Target, a nuclease homologue from Rhodospirillales (possibly a single domain of it): MVERFAVRAGQIALAALLWGAAAGAGASETILGPVAADVVSVYDGDTLTVRAHVWLGTTVETAVRLRGVDAPEIRGKCESERAAAIRARDTLRDLVGSVVELRRIEADKYGGRVDADVFTDGKNVAADLVAAGLARPYDGGHRVGWCP

Starting design, a 93-residue minibinder: NEVAERLFRIMRRFLRNAAESGALSEETVRNRSAAIDEWESFDRSGLANEEFDFSEEEYANYDEDEDLDEDDFFKLFDDVPDRYERALEKLAQ

Predicted complex (target, then binder):
Amino acid sequence: MVERFAVRAGQIALAALLWGAAAGAGASETILGPVAADVVSVYDGDTLTVRAHVWLGTTVETAVRLRGVDAPEIRGKCESERAAAIRARDTLRDLVGSVVELRRIEADKYGGRVDADVFTDGKNVAADLVAAGLARPYDGGHRVGWCP
Amino acid sequence: NEVAERLFRIMRRFLRNAAESGALSEETVRNRSAAIDEWESFDRSGLANEEFDFSEEEYANYDEDEDLDEDDFFKLFDDVPDRYERALEKLAQ
């Protein structure tokens, strides 16, 4: 047990270092924007899908996580979290409408999604959600729960 | 942990379907699958039993037969490493 524990902990730590080094070496790109994007859908208060207009006549559909905030989860473990998630989602949907601008677009560590600032009418929508109490500031650490 | 094993199967099914449909690149599928493999290895080691808790009630909304949509997948995938990282930090102390 102890020997297997030490080996597995070391293997996990080594794998994390290799993943981190590989991501840092090959994935440290930020596109400052603005990049115009059509809103395809809003999943919850910090996640939406857009079609970003990245080049002449070319769009890229991608999931976007709102930078700097954490919102309650639609699949949250308590009723109050799920209700708050619906309120945050519906508010974000109203704020973004059909078109947004993406800024500071950064690829996800594992790929397939981006983090970005999302703007409409010159305002960062994440800030509006925080001001309304619908999301919390978040810096990438451990997430604080939404249940009593 | 039986709940964790269910979640890993559901996430792997999504990744397989995404690779087949082209919704995610082969590189993305490979990277995310590798992460799940590492999490599964740690789960099976038993080292995180008290420090790692996937309760049936918390994940009751994830059915074995469910095909996740992309948004559900990313949310689930984001949740798992936070729990394992907490466990790893405690073991390092």
């Amino acid at each position: 047990m102890v020997e297997r524990f030490a080996v597995r902990a070391g293997q996990i730590a080594l794998a994390a270092l290799l993943w981190g080094a590989a991501a840092g070496a090959g994935a440290s790109e930020t596109i400052l924007g603005p990049v115009a994007a059509d809103v395809v859908s809003v999943y919850d208060g910090d996640t939406l899908t857009v079609r970003a207009h990245v080049w002449l006549g070319t769009t890229v559909e991608t999931a976007v996580r709102l930078r700097g905030v954490d919102a309650p989860e639609i699949r949250g473990k308590c009723e109050s979290e799920r209700a708050a998630a619906i309120r945050a989602r519906d508010t974000l949907r109203d704020l973004v409408g059909s078109v947004v601008e993406l800024r500071r677009i950064e690829a996800d560590k594992y790929g397939g999604r981006v983090d970005a600032d999302v703007f409409t009418d010159g305002k960062n929508v994440a800030a509006d959600l925080v001001a309304a109490g619908l999301a919390r500031p978040y810096d990438g650490g451990h997430r604080v729960g939404w249940c009593p | 942990n039986e709940v964790a094993e269910r979640l890993f199967r559901i996430m792997r099914r999504f990744l397989r379907n995404a690779a087949e449909s082209g919704a995610l690149s082969e590189e993305t599928v490979r990277n995310r699958s590798a992460a799940i493999d590492e999490w599964e290895s740690f789960d099976r080691s038993g080292l995180a039993n008290e420090e790692f808790d996937f309760s049936e009630e918390e994940y009751a909304n994830y059915d074995e037969d469910e095909d996740l949509d992309e948004d559900d997948f990313f949310k689930l995938f984001d949740d798992v490493p936070d729990r394992y990282e907490r466990a790893l930090e405690k073991l390092a102390q």

The site on the target consists largely of loops. Strand residues Y43, D44 and T47 lie beside loop residues D46 and E73, forming an acidic patch next to an aromatic ring, with the basic R75 and K77 nearby. Another loop runs from D108 through Y110, G111 and G112 to R113, and a further one carries H142 and R143. The binder meets this surface with helix 2, helix 3 and the loop between them. All structures and effects described here come from a structure prediction model, and real binding may differ.

D72->H and D82->L, made together in helix 3 of the binder, give a large predicted loss against the starting design. D72 forms a hydrogen bond with target Y43 and a salt bridge with target R75, while D82 hydrogen-bonds to target H142. The variant has no reliable placement on the target. Removing carboxylates from these polar partners is a plausible cause, though the edits cannot be judged separately.

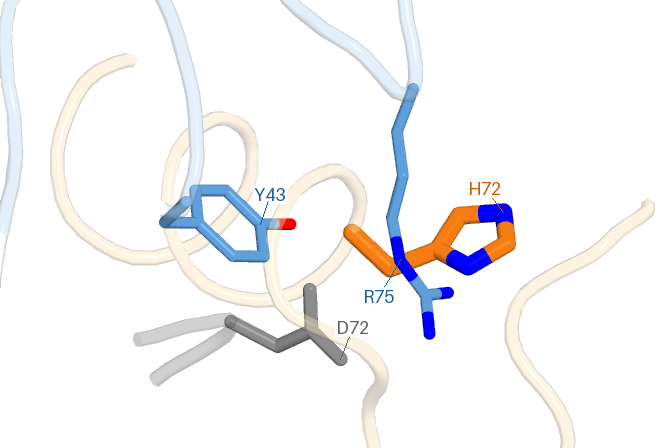
D72->H near target Y43 and R75, overlaid on the earlier pose, with the old side chain gray, the new one orange and target residues blue. Dashes in these pictures mark polar contacts in a single prediction; the discussion ignores those that don't recur across predictions.

With L24->K, in the loop before helix 2, computed binding drops sharply. Binder L24 only grazes target G112, so its contacts do little to explain why the model can no longer settle on a complex. The leucine may help hold the binder's own fold together.

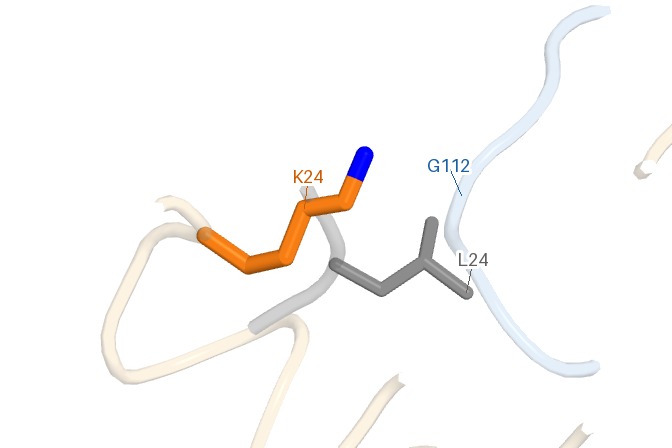
L24->K beside target G112, overlaid on the earlier pose.

D71->L, early in helix 3, brings a predicted gain. Both the aspartate and the leucine rest against target Y43, and the binder shifts its position somewhat. Leucine probably suits the aromatic ring better, and it also removes a negative charge from the neighbourhood of the target's acidic patch. This variant becomes the current lead.

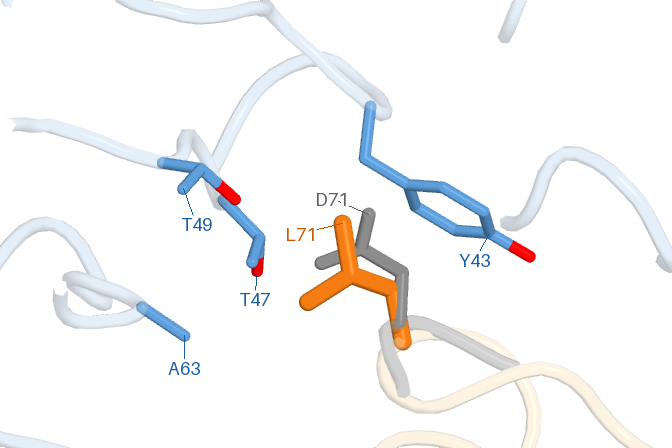
D71->L with target Y43, T47, T49 and A63.

Computed binding falls far below the current lead when R32->I in helix 2 is combined with D78->W in helix 3. Binder R32 makes a salt bridge with target D108, lies against Y110 and hydrogen-bonds to the backbone of G111. Binder D78 pairs with target R113. Neither hydrophobic replacement can form a salt bridge, which may be why the docking becomes uncertain, but either edit could be responsible.

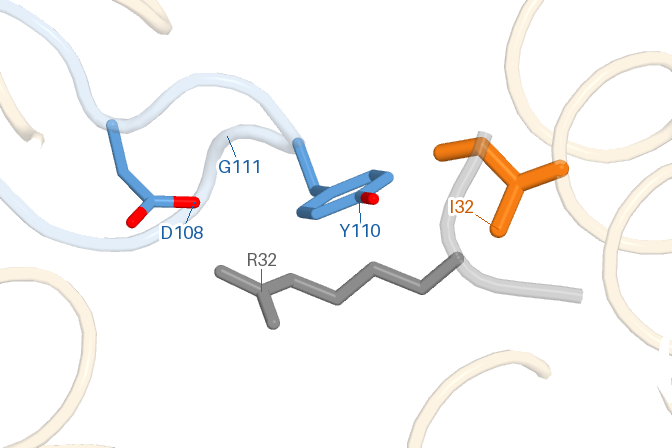
R32->I with target D108, Y110 and G111, overlaid on the earlier pose.

Y62->N, in the loop between helices 2 and 3, produces a large predicted loss. The binder's tyrosine lies against target R75, and an aromatic ring is a good partner for arginine's flat, charged end. Asparagine is too small to offer a similar surface, a possible reason that no dependable complex emerges.

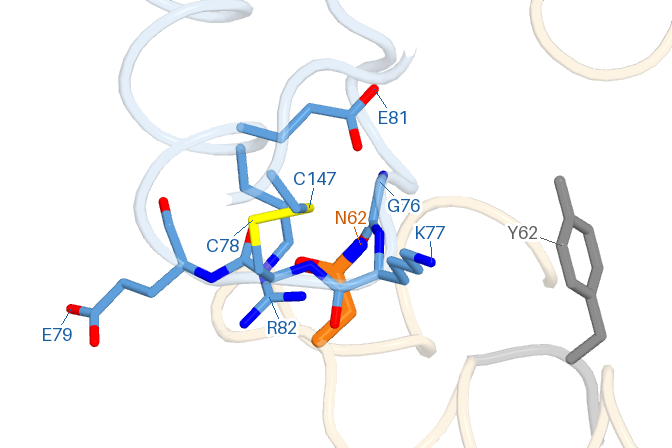
Y62->N with target residues including G76, K77, C78 and E79, overlaid on the earlier pose.

The helix 3 pair D78->F and E89->T sends computed binding steeply down. In the current lead, D78 has its salt bridge to target R113 and E89 hydrogen-bonds to target H142. The variant's position on the target is unresolved. Both variants that put an aromatic residue at 78 thus fare poorly, which suggests that R113 favors an acidic partner, although each carries a second edit.

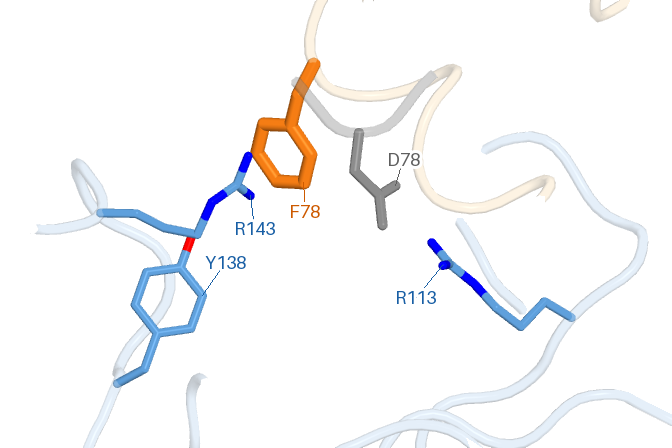
D78->F with target R113, Y138 and R143, overlaid on the earlier pose.

For F74->N in helix 3, the predicted loss is large. The binder's phenylalanine sits against target A63, G112 and R113, where small residues leave room for a broad ring. A short polar amide probably leaves that space unfilled, and the model finds no convincing way to dock the variant.

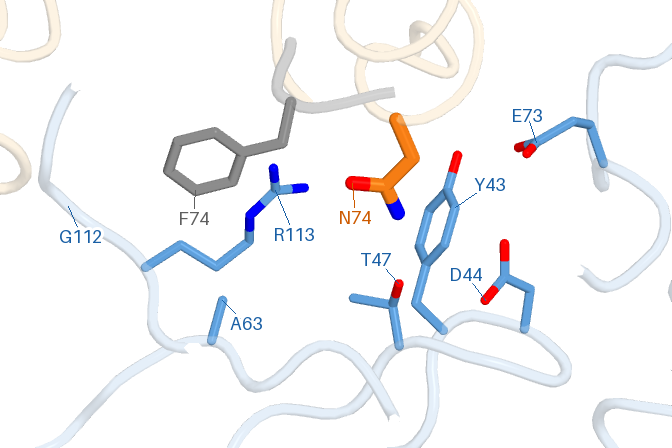
F74->N with target residues including A63, G112 and R113, overlaid on the earlier pose.

F74->I also lowers computed binding, though less severely. Isoleucine still touches target R113 but no longer reaches A63 or G112. Elsewhere, binder E89 loses its hydrogen bond to target H142, and binder R32 moves away from the like charge of R113. Hydrophobic character alone appears insufficient here, since the branched side chain lacks the reach of a ring.

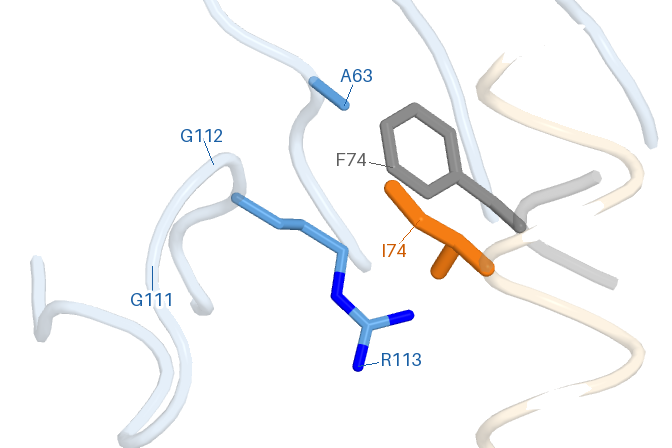
F74->I with target A63, G111, G112 and R113.

A predicted loss follows from E58->Y, in the loop ahead of helix 3. Tyrosine lies against target K77 as the glutamate does, but the binder's pose changes. Although E58 forms no salt bridge, its negative charge may suit this basic part of the target better than a neutral ring.

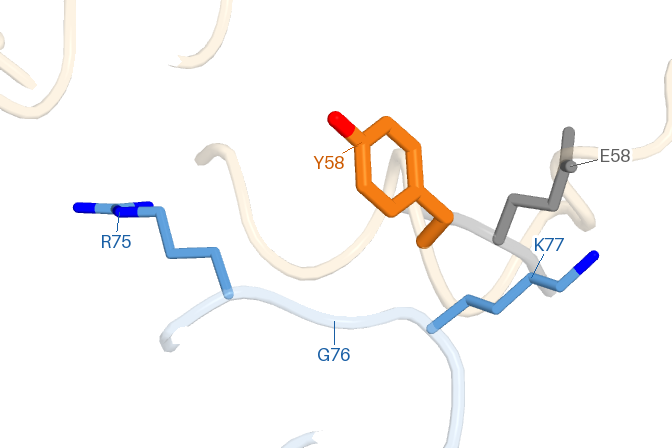
E58->Y with target R75, G76 and K77.

Computed binding goes down a long way with F77->S in helix 3. Binder F77 rests on target Y110, which helix 2 also touches through R32 and A35. Serine offers almost no nonpolar surface, so it likely undoes this packing around the tyrosine, and the modelled complex becomes unreliable.

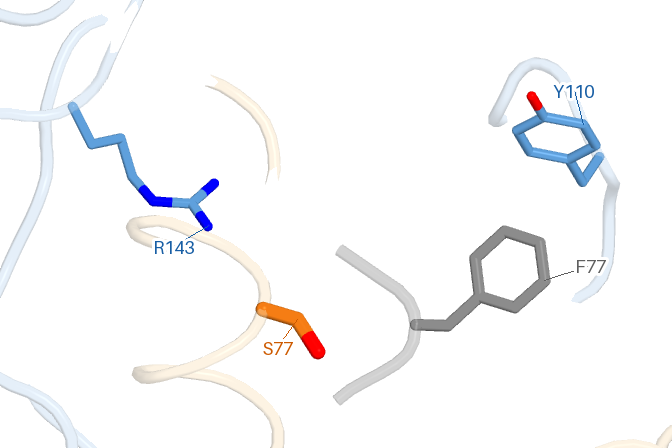
F77->S with target Y110 and R143, overlaid on the earlier pose.

Together, D72->E and F74->Y in helix 3 leave computed binding about level. Binder E72 keeps the salt bridge to target R75 and the packing on Y43, but gives up the hydrogen bond to Y43. Binder Y74 keeps the phenylalanine's contacts and adds a hydrogen bond to the backbone of target G112, while the bond from binder E89 to target H142 disappears. Keeping an acid at 72 and a ring at 74 seems to be tolerated, though opposing effects could be cancelling. The current lead is unchanged.

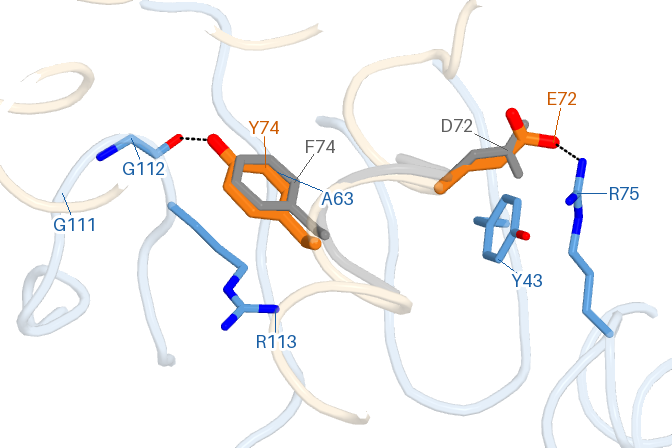
F74->Y and D72->E with target Y43, A63, R75, G111, G112 and R113, the earlier binder overlaid on the new pose.

Y62->W in the binder's loop results in a large predicted loss. Tryptophan could in principle stack on target R75 as tyrosine does, yet the variant cannot be placed with any certainty. With both a smaller and a larger residue faring poorly, the position seems to need tyrosine's particular size and shape, whether for R75 or for the loop's own conformation.

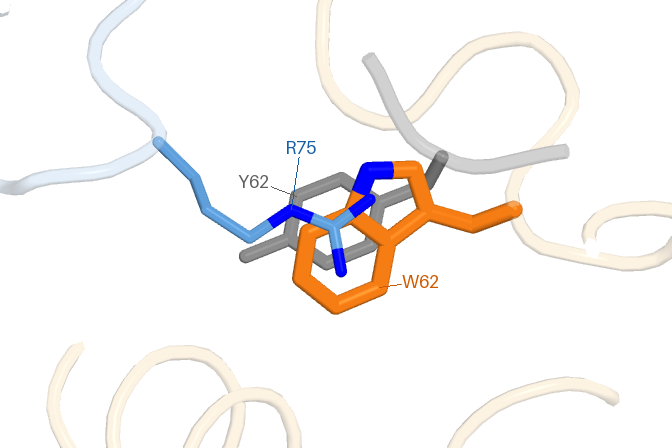
Y62->W beside target R75, overlaid on the earlier pose.

D43->L in helix 2 and R86->H in helix 3 jointly raise computed binding. Binder position 43 has no consistent contact with the target before or after. H86 keeps the arginine's packing on target H142 and adds a hydrogen bond to it, while binder E89 loses its own. Nearby, binder D82 gains a hydrogen bond to target Y138 and a salt bridge to R143, and binder D78 gains a backbone hydrogen bond with R143. The smaller, mostly neutral histidine may let helix 3 settle against this basic loop, but an indirect contribution from L43 cannot be excluded. Both edits pass into the current lead.

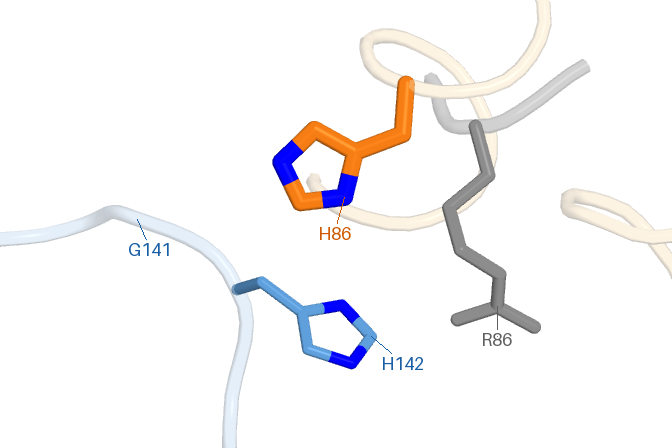
R86->H with target G141 and H142.

The loop edit E58->G takes computed binding sharply down. Glycine keeps only a glancing contact with target K77. Binder D72 also loses its packing on target Y43, and binder D78 its backbone bond with R143, although binder N31 now touches target Y110. Both replacements at 58 remove the charge, and glycine additionally removes the side chain and may loosen the loop, which could account for its heavier cost.

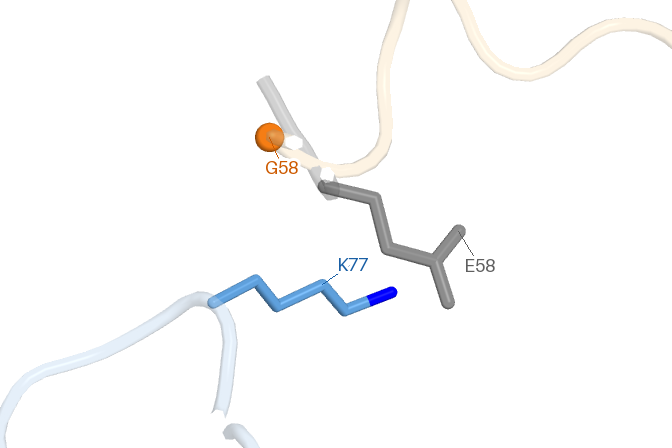
E58->G beside target K77.

Combining R32->W in helix 2 with the loop edit Y62->D gives a large predicted loss. Tryptophan cannot reproduce the salt bridge from R32 to target D108, and aspartate removes the ring that lies on target R75. No trustworthy pose remains to show whether D62 could pair with that arginine. Other edits at 62 are costly on their own, so this result says little about position 32.

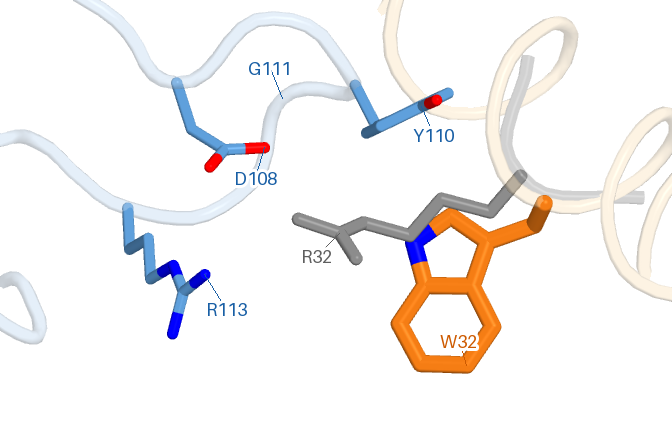
R32->W with target D108, Y110, G111 and R113, overlaid on the earlier pose.

Computed binding is much lower with T28->L in helix 2. Leucine touches target G111 as threonine does, but the contacts around it rearrange. Binder R32 loses its salt bridge to target D108, moves away from R113 and bonds to the backbone of Y110. Binder D78 ends up near the like charge of D108 and loses its backbone bond with R143. The longer side chain probably crowds the target's glycine turn and disturbs the charge pairing.

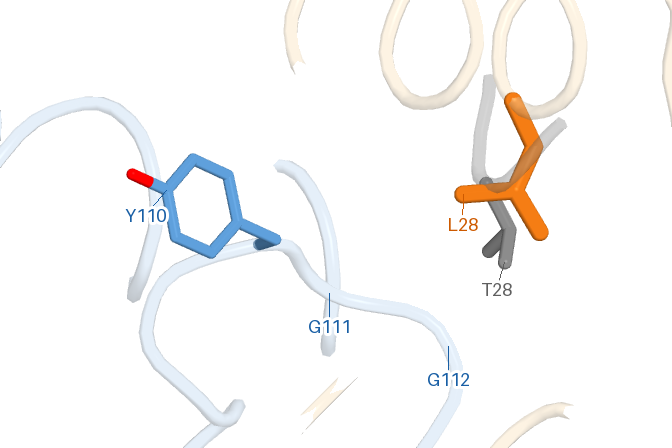
T28->L with target Y110, G111 and G112.

A35->I, further along helix 2, leads to a large predicted loss. Isoleucine still contacts target Y110. Binder R32 gains a bond to the Y110 backbone and binder L71 now touches target T47, while binder D82 loses its hydrogen bond to target Y138. These modest changes do not account for the size of the effect. The space beside Y110 may only fit a small residue, and isoleucine also favors a helix less than alanine does.

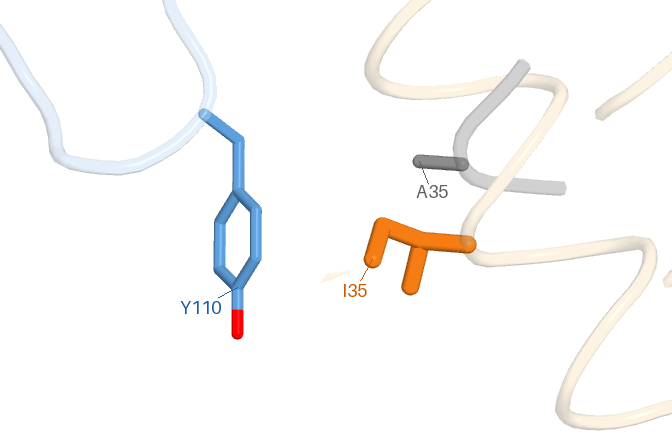
A35->I beside target Y110.

With P81->E in helix 3, computed binding goes up. The proline only brushes target Y110, whereas glutamate packs against it, hydrogen-bonds to it and forms a salt bridge with target K109. Binder D82 trades its bond to target Y138 and its salt bridge to R143 for packing and a hydrogen bond at H142, plus a bond to the R143 backbone. The gain plausibly comes from the new contacts of E81, and replacing a proline may also make the helix more regular. The edit joins the current lead.

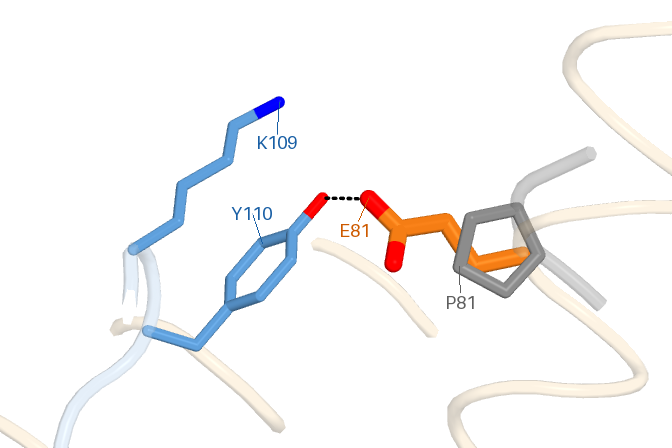
P81->E with target K109 and Y110, the earlier binder overlaid on the new pose.

The best design overall carries D43->L, D71->L, P81->E and R86->H. Its predicted gain over the starting design is large, and its interface is modelled with confidence.

Final sequence: NEVAERLFRIMRRFLRNAAESGALSEETVRNRSAAIDEWESFLRSGLANEEFDFSEEEYANYDEDEDLDELDFFKLFDDVEDRYEHALEKLAQ

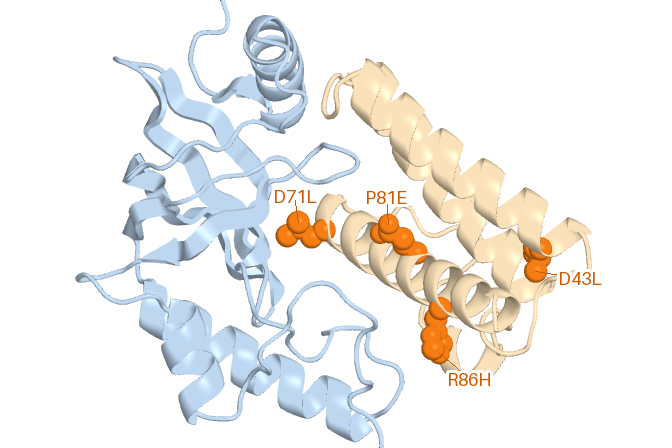
The whole final complex, with the target pale blue, the binder pale orange and the side chains that differ from the start as orange spheres.

The predictions favor a binder that combines closely fitted nonpolar contacts with charges matched to the target's loops. Binder position 74 needs an aromatic ring against target G112 and R113: phenylalanine serves, and tyrosine appears tolerated alongside E72. Binder F77 on target Y110 and Y62 on target R75 are both worth keeping, and leucine is preferred to aspartate at 71, against target Y43. Helix 2 does best with compact residues at 28 and 35, where it approaches target G111 and Y110.

Among the polar contacts, single edits support glutamate at binder position 58, near target K77, and at 81, facing K109 and Y110. The evidence is less direct for an acid at 72 facing target R75, D78 facing R113, R32 facing D108, and D82 and H86 at the H142 loop, because these positions change only in paired edits. Binder K75 forms salt bridges with target D44, D46 and E73 and looks central, but no variant tests it.

The predictions argue against shrinking the aromatic residues, enlarging the side chains at 28, 35 or 62, and removing the glutamate at 58. Replacing salt-bridging residues with hydrophobic ones also looks risky, as does putting lysine at binder position 24, even though L24 hardly meets the target.